# Reshaping a minibinder for hypoxanthine phosphoribosyltransferase

The target is hypoxanthine phosphoribosyltransferase from an unclassified Lactobacillus.

Target sequence: MNSDIDKILFNKEEISKKTQKLANQIDCDYGDEEIVTVGILRGALFFMADLLRILNVKLLTDVMVVSSYDESDIVSSGKVIIQKDVSIDIRNRDVLIVEDIVDTGLTLYHVKQHLLDNGAKSVKICTLLDKPTNRKVEITSDYNGFIIPNNFVVGYGLGYANRYRNLDYIGILKPEVYQSKENES

Starting binder: MADYSEDEKLDAFWAFFPEYRGRGLEEIRAELEKQSPSFGDEVRENLATLVDIRRALESDDPRFRR

Modelled complex:
């Protein structure tokens, strides 16, 4: 366990098991249809890679880079800027957004509307983690993994100051790691 | 997966989401379904996971495990 981690919430095996359940639901819903999967980088990188490799549905693969989250800021700013948009023509396509966590829902709300405005036939959302009581907009995740408390989590693509994303588990940072940037505790 | 009682599951949910305090399993299922269909369908598993998380957060000392 990384020395900056207080507790492991989900180990590698628990994440893999949930990812398989999500994949089965997606496969069942889409059947023989071809979909465009859009990962929201950077956070979704690891989850998307694992999910897509076990999906049986026909896939086109794309990503977006969205800057609403400052890597060093644990509170969402509520502002969304698309730094890198999809490259695949999504007009009249079924699109699946893949995101690591839904919290306020602001990023997903804006990205979903953006893809619909650009001609997507449908847009559904798959998220690994959910903090359901923090919503600031009405948004539904169609395929959702774990409910988590409001603790600050890192690992498996989730980062703090771009650190910890490569951990193969999801854990809670020790308070002194994120509080020390504010007051040298 | 640990086999927790319904009371343990509800207590963990209420501890993390106090706005739902006092709501029973079926009411919580209905609320979670609004966020995601799979959350409602798997409400018992989701609540058991929250018990595991709560125990991990509270347990630096085995004497306090439930």
């Amino acid at each position: 366990m990384n020395s900056d981690i207080d507790k492991i919430l989900f180990n590698k095996e628990e994440i893999s098991k949930k990812t398989q359940k999500l994949a089965n639901q997606i496969d069942c819903d889409y059947g023989d249809e071809e979909i465009v999967t859009v990962g929201i980088l950077r956070g979704a990188l690891f989850f998307m890679a694992d999910l897509l490799r076990i999906l049986n549905v026909k896939l086109l693969t794309d990503v977006m880079v969205v800057s609403s989250y400052d890597e060093s800021d644990i509170v969402s700013s509520g502002k969304v800027i698309i730094q890198k948009d999809v490259s695949i023509d999504i007009r009249n396509r079924d699109v699946l957004i893949v995101e690591d966590i839904v919290d306020t829902g602001l990023t997903l709300y804006h990205v979903k509307q953006h893809l619909l405005d650009n001609g997507a036939k449908s847009v559904k959302i798959c998220t690994l983690l959910d903090k359901p009581t923090n919503r600031k907009v009405e948004i539904t995740s169609d395929y959702n993994g774990f409910i988590i408390p409001n603790n600050f989590v890192v690992g498996y693509g989730l980062g703090y100051a771009n650190r910890y994303r490569n951990l193969d588990y999801i854990g809670i940072l020790k308070p002194e790691v994120y509080q020390s940037k504010e007051n040298e505790s | 997966m640990a086999d927790y009682s319904e009371d343990e599951k509800l207590d963990a949910f209420w501890a993390f989401f106090p706005e739902y305090r006092g709501r029973g399993l079926e009411e919580i299922r209905a609320e979670l379904e609004k966020q995601s269909p799979s959350f409602g369908d798997e409400v018992r598993e989701n609540l058991a996971t929250l018990v595991d998380i709560r125990r991990a957060l509270e347990s630096d000392d085995p004497r306090f495990r439930r």

Every structure and binding effect described here is a computed prediction, not a measurement.

## The binder's third helix

Step 1. Is the binder predicted to bind better with Lys34 to Leu, Ala56 to Glu, Leu57 to Glu and Asp60 to Trp?

Result: No, worse. In the starting binder, Leu57 rests against target Lys7 and Asp60 forms a salt bridge with it. The variant cannot be placed reliably, perhaps because that lysine loses both its nonpolar neighbour and its original charge partner.

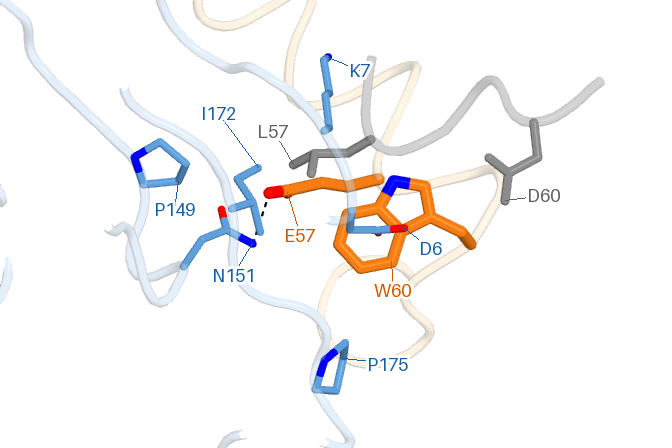
Leu57 to Glu and Asp60 to Trp near target Asp6 and Lys7, with old side chains gray, new ones orange and target residues blue. The close-ups each come from a single predicted structure, whose polar contacts are dashed; the description keeps to bonds found in a majority of the models.

Step 2. What is the net effect of giving the starting binder Glu19 to Leu, Asn46 to Phe, Leu50 to Val and Ile53 to Val?

Result: A net loss in predicted binding. Binder Asn46 and Leu50 originally cover target Ile147, while Ile53 meets target Phe10 and Pro149. No dependable pose emerges, and the shorter valines may fail to reach this hydrophobic patch.

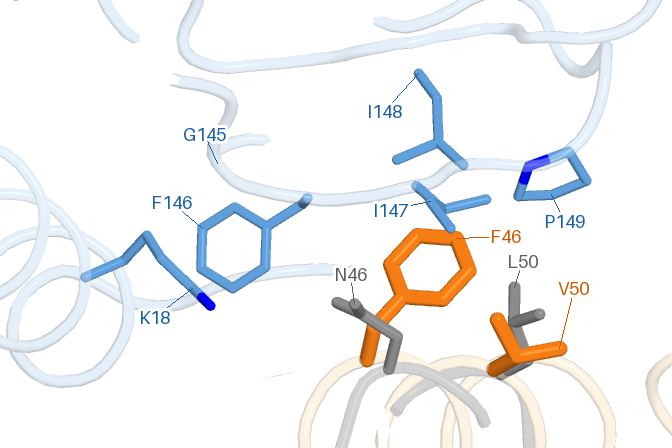
Asn46 to Phe and Leu50 to Val, overlaid on the earlier pose near target Phe146 and Ile147.

Step 3. Should we expect Ala56 to Gln, Leu57 to His and Ser59 to Asp to leave binding intact, or change it?

Result: Change it, for the worse, the prediction says. All three sit near target Lys7, though only Leu57 packs against it. The new arrangement is uncertain; a more polar surface may suit the lysine's hydrocarbon stem poorly.

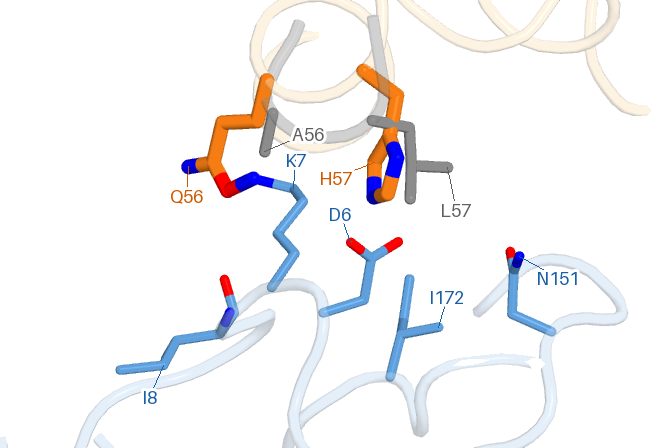
Leu57 to His and Ala56 to Gln beside target Lys7 and Ile8.

Step 4. Does the binder bind better with Phe16 to Val, Glu42 to Trp and Asn46 to Gly?

Result: No, predicted binding is far worse. Binder Phe16 normally lies against target Pro149, and Asn46 against target Ile147. Both shrink, and glycine can also loosen a helix, which might explain why no convincing complex forms.

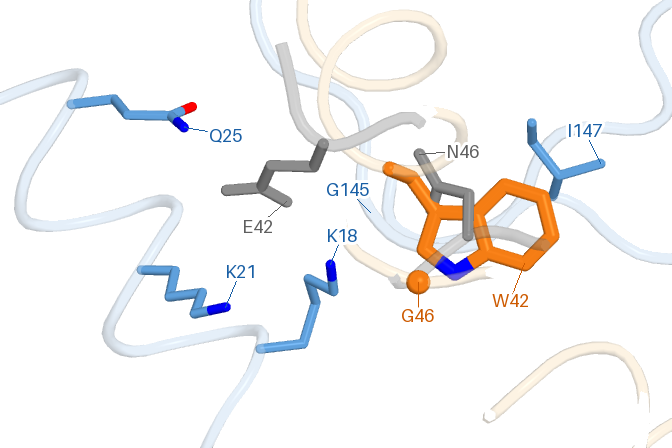
Glu42 to Trp and Asn46 to Gly, overlaid on the earlier pose near target Lys21 and Ile147.

## Around target Asn144 and Ile147

Step 5. What is the net effect of Phe17 to Tyr, Phe39 to Arg and Glu45 to Leu?

Result: A large net loss in predicted binding. Both binder phenylalanines touch target Ile147, and Glu45 pairs with target Lys21. The variant has no trustworthy pose, plausibly because it adds polarity to a hydrophobic contact while deleting a salt bridge.

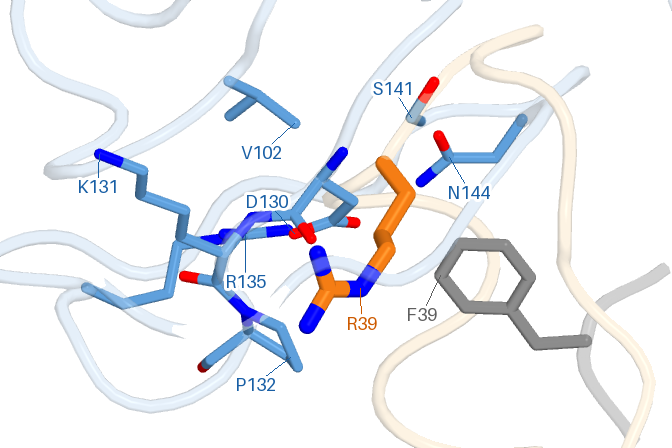
Phe39 to Arg, overlaid on the earlier pose near target Asp130 and Asn144.

Step 6. Should we expect Gln35 to His, Glu42 to Asp, Asn46 to Gln and Arg63 to Ala to change binding?

Result: Yes, predicted binding changes for the better. Binder Gln46, one carbon longer than asparagine, stays against target Ile147 and adds hydrogen bonds to the backbone of Gly145 and Ile147. Binder His35 trades a hydrogen bond to target Arg135 for packing on Pro132 and Arg135, keeping its backbone bond to Ser141. Binder Asp42 and Ala63 make no lasting contact, and Glu19 loosens from target Thr133. Glutamine's reach may matter, though it is not tested alone. All four substitutions carry forward.

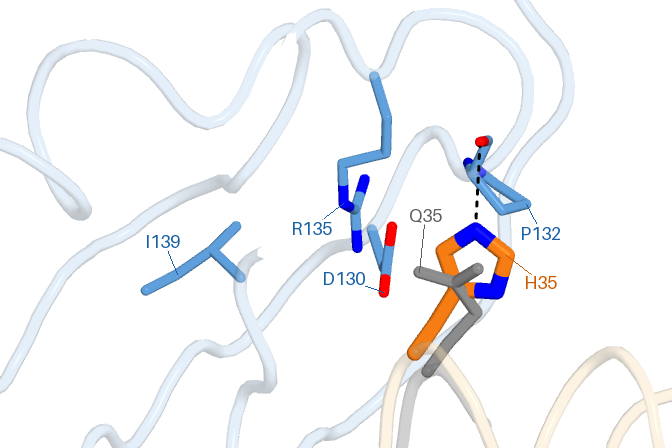
Gln35 to His beside target Pro132 and Arg135.

Step 7. Does this new design bind better with Leu32 to Phe, Phe39 to Leu, Glu45 to Leu and Arg66 to Ala?

Result: No, it is predicted to be far worse. Binder Leu32 and Phe39 both border target Ile147, and leucine cannot replace Glu45's salt bridge to target Lys21. Without a settled pose, we cannot tell disturbed packing from lost charge.

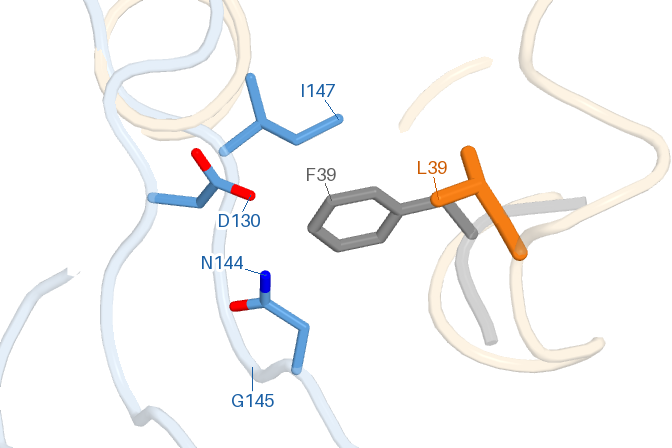
Phe39 to Leu, overlaid on the earlier pose near target Asn144 and Ile147.

Step 8. What is the net effect of Phe16 to Ile, Glu19 to Leu, Ser38 to Arg and Glu45 to Lys?

Result: A large net loss in computed binding. Binder Ser38 had bonded to the backbone of target Asn144, and Glu45 to target Lys21. The variant's placement is unresolved, but new positive charges near target Lys18 and Lys21 would probably be repelled.

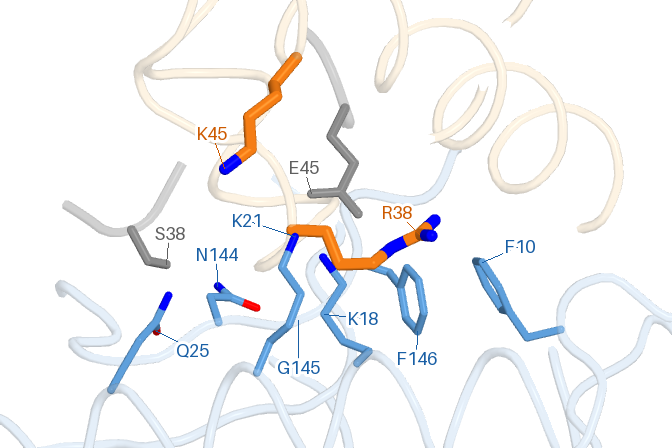
Ser38 to Arg and Glu45 to Lys, overlaid on the earlier pose near target Lys18, Lys21 and Asn144.

Step 9. Should we expect Ser36 to Leu, Ser38 to Glu and Thr49 to Asn to leave binding intact, or change it?

Result: Change it, much for the worse in the prediction. The two binder serines hydrogen-bond to the target backbone at Ser141 and Asn144, while Thr49 touches target Phe10. No clear pose survives; larger side chains may prevent the close approach that serine allows.

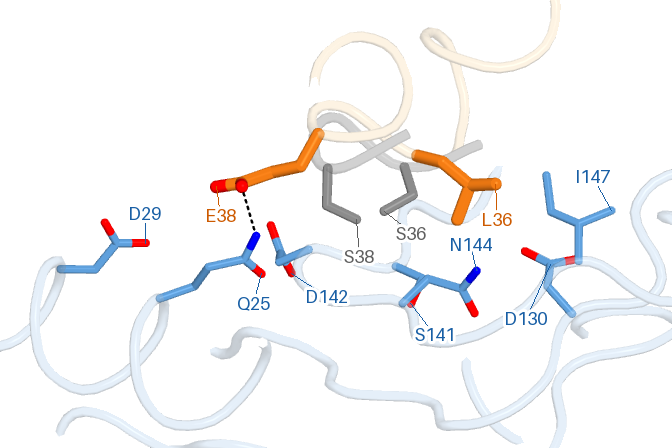
Ser36 to Leu and Ser38 to Glu near target Ser141 and Asn144.

## The edge at target Lys7

Step 10. Does the binder bind better with Lys34 to Gly, Asp60 to His and Arg66 to Lys?

Result: No, modelled binding is far worse. Binder Asp60 touches target Lys7 but lies near the like-charged Asp6, and the other two positions contribute little contact. These contacts do not explain why the variant finds no reliable position.

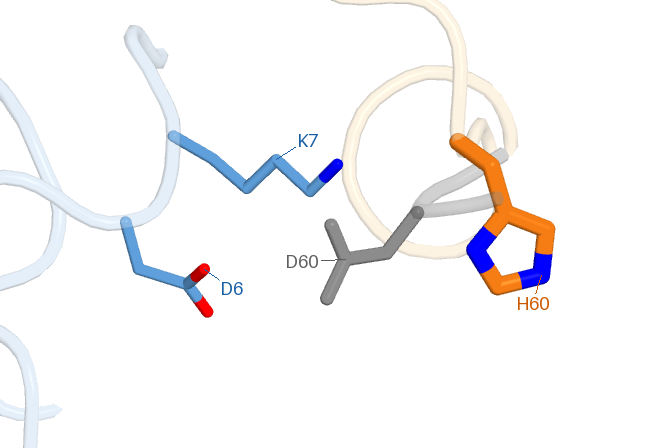
Asp60 to His beside target Asp6 and Lys7.

Step 11. What is the net effect of giving the best design so far Lys9 to Met, Thr49 to Asn and Ala56 to Ile?

Result: A net gain in predicted binding. Where alanine only grazed target Lys7, binder Ile56 packs against it and adds a hydrogen bond through its backbone. Binder Met9 makes no steady contact, and Asn49 gives up packing on target Phe10. Isoleucine's larger nonpolar surface is a plausible contributor, but the three come together, and all are kept.

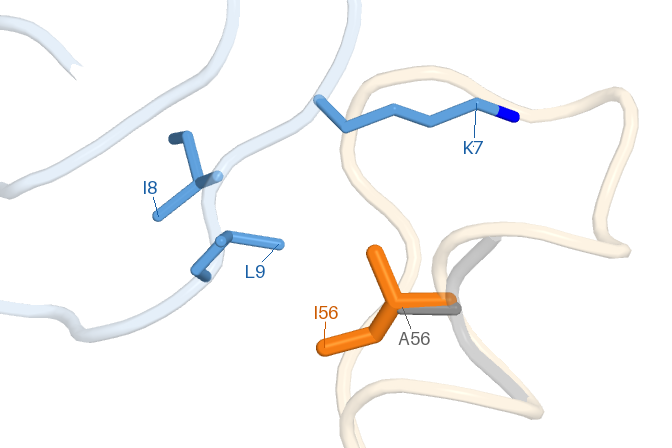
Ala56 to Ile beside target Lys7, Ile8 and Leu9.

## The target surface from Asp130 to Ile147

Step 12. Should we expect Phe17 to Trp, Leu50 to His and Arg66 to Glu to change binding?

Result: Yes, predicted binding becomes far worse. Binder Phe17 fits against target Pro132, Thr133 and Ile147, and binder Leu50 also meets that isoleucine. The pose becomes uncertain, possibly because tryptophan crowds the site or histidine is too polar.

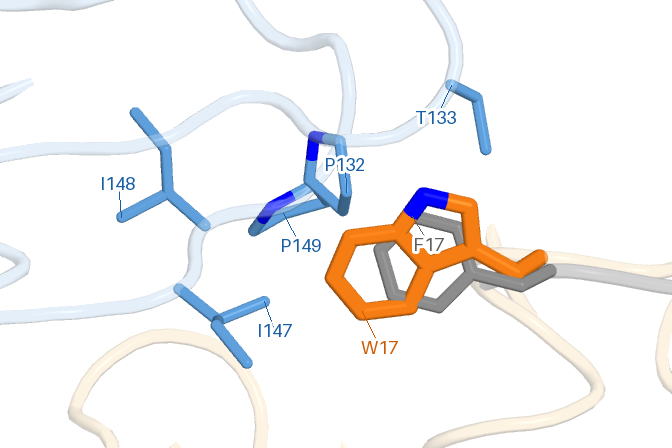
Phe17 to Trp, overlaid on the earlier pose near target Pro132, Thr133 and Ile147.

Step 13. Does the binder bind better with His35 to Arg, Gln46 to Lys and Ser59 to Ile?

Result: No, the prediction is far worse. Binder Arg35 and Lys46 both find backbone hydrogen bonds, but they lie close to target Arg135 and Lys18, respectively. Glutamine's bond to target Ile147 also disappears, while binder Ile59 only brushes target Lys7. Repulsion between like charges may outweigh the new bonds.

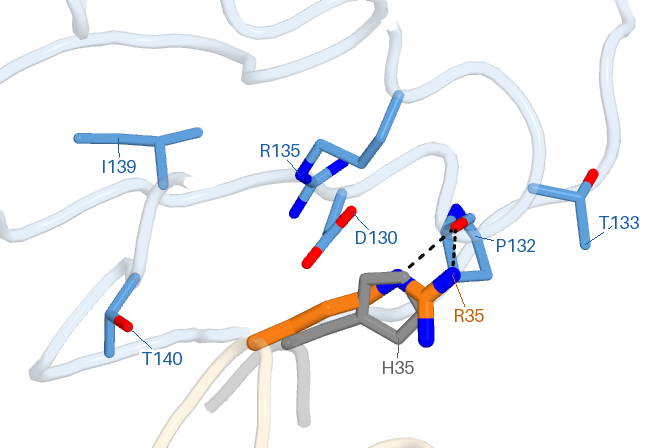
His35 to Arg near target Pro132 and Arg135.

Step 14. What is the net effect of Lys34 to Tyr, Phe39 to Arg and Arg66 to Gln?

Result: A net loss in modelled binding. Yet binder Tyr34 gains a hydrogen bond to target Glu138, and Arg39 forms a salt bridge with target Asp130 while still touching Asn144 and Ile147. The contacts alone do not account for the loss, though partly burying a charge may be costly.

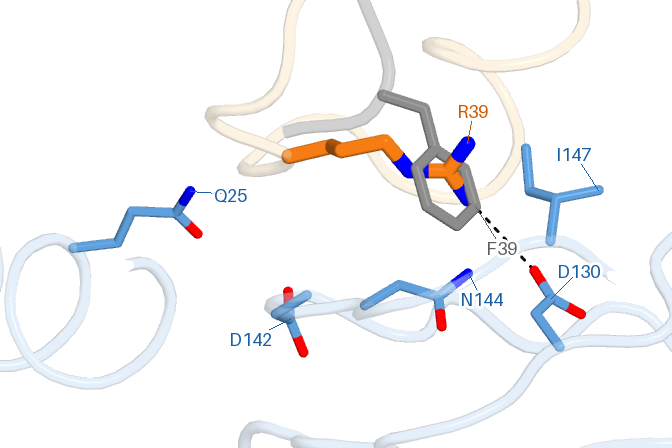
Phe39 to Arg near target Asp130, Asn144 and Ile147, with the old binder overlaid on the new pose.

Step 15. Should we expect His35 to Phe, Phe39 to Leu, Arg65 to Lys and Arg66 to Phe to leave binding intact, or change it?

Result: Leave it about intact, by prediction. Binder Phe35 packs against target Pro132 and Arg135, and Leu39 retains target Asn144 and Ile147 but loses Asp130. In the binder's tail, Lys65 reaches target Leu9 and Glu14, and Phe66 meets target Met1. The added contacts bring no clear advantage, so none of these substitutions is kept.

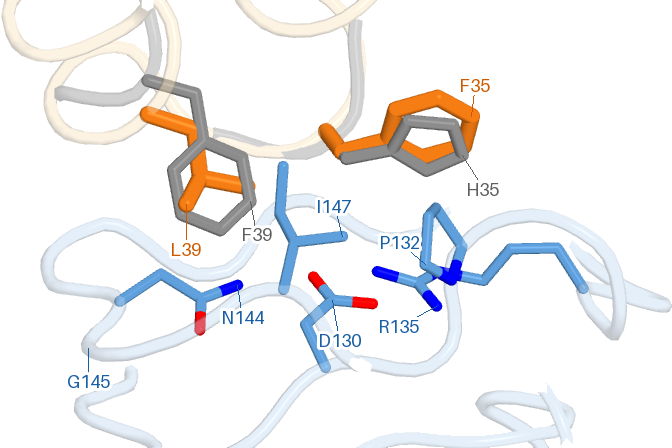
His35 to Phe and Phe39 to Leu near target Pro132, Arg135 and Ile147.

Step 16. Does the binder bind better with Phe39 to Trp, Asp42 to Gln and Leu57 to Ser?

Result: No, computed binding is far worse. In the best design so far, Asp42 forms a salt bridge with target Lys21, which neutral glutamine cannot do. Tryptophan may also be too bulky beside target Asn144 and Ile147, although there is no secure pose to confirm it.

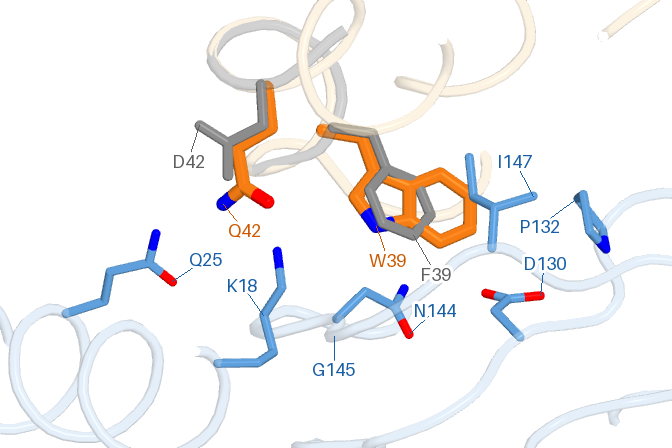
Phe39 to Trp and Asp42 to Gln near target Lys18, Asn144 and Ile147.

Step 17. What is the net effect of Ser38 to Val, Phe39 to His and Ala63 to Arg?

Result: A net gain in predicted binding. Binder Val38 packs against target Gln25 and Tyr143, where serine by now made only glancing contacts. Binder His39 keeps a ring against target Asn144 and Ile147 and adds a hydrogen bond to Asn144, which may suit this partly polar site. The restored Arg63 has no steady partner. Elsewhere, binder His35, Pro37 and Arg65 gain contacts with target Arg135, Asp142 and Asp6, respectively. All three substitutions carry forward, their separate shares unknown.

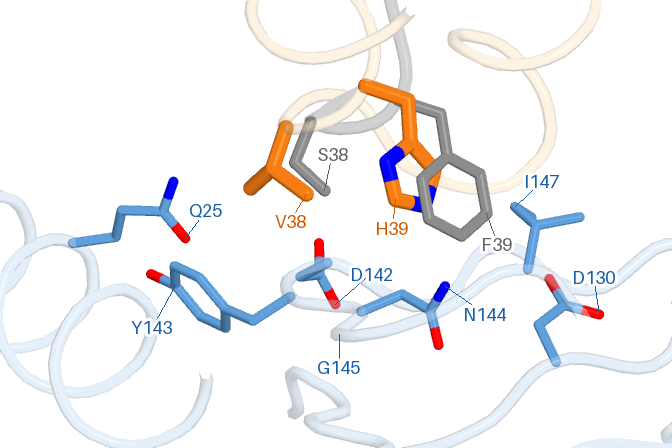
Phe39 to His and Ser38 to Val near target Gln25, Tyr143 and Asn144.

Step 18. Should we expect Ser36 to Ile, Val38 to Leu, Gln46 to Asn and Ile56 to Gln to change binding?

Result: Yes, predicted binding changes greatly for the worse. Binder Ile36 loses serine's hydrogen bonds to the backbone of target Ser141 and Asn144, and the shorter Asn46 no longer bonds to target Gly145. Binder Leu38 and His39 lose their hold, and Gln56 only skims target Lys7. Isoleucine now lies against target Asn144 and Ile147, suggesting that it displaces the histidine.

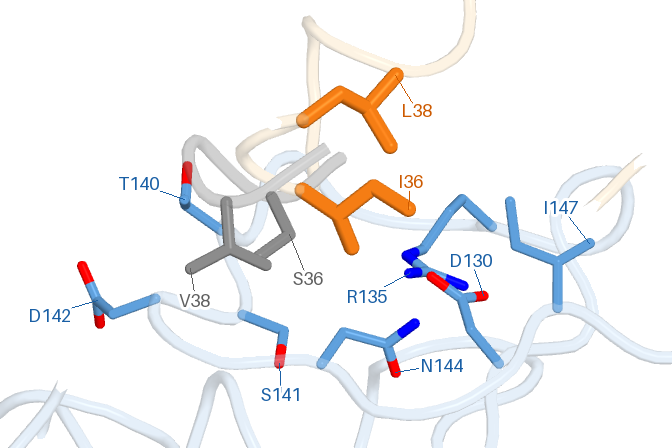
Ser36 to Ile and Val38 to Leu near target Ser141, Asn144 and Ile147.

## The whole interface

The best design overall comes from step 17 and is predicted to bind far better than the start: MADYSEDEMLDAFWAFFPEYRGRGLEEIRAELEKHSPVHGDDVREQLANLVDIRRILESDDPRFRR

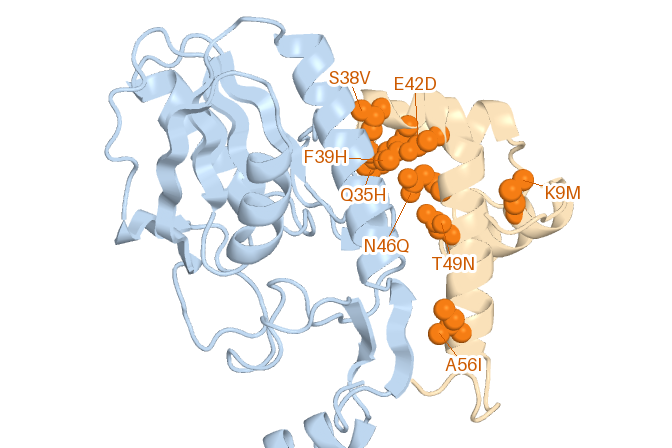
The final complex, with the target pale blue, the binder pale orange and side chains that differ from the start as orange spheres.

So what does this target want? The predictions favor hydrophobic cover for target Pro132, Ile147, Pro149 and Phe10, supplied by binder Phe16, Phe17, Leu32 and Ile53. They also favor polar groups sized to reach the target backbone: a small serine at binder position 36 and the longer glutamine at 46. Histidines at 35 and 39 combine ring packing with hydrogen bonding. At the edges, branched nonpolar Val38 and Ile56 meet target Tyr143 and Lys7, while acidic Asp42 and Glu45 face target Lys18 and Lys21.

The predictions argue against positive charge at binder positions 35, 39, 45 and 46, bulk at 36, tryptophan at 17 or 39, and removing the acid at 45. Because every step combines substitutions, each of these preferences remains an inference.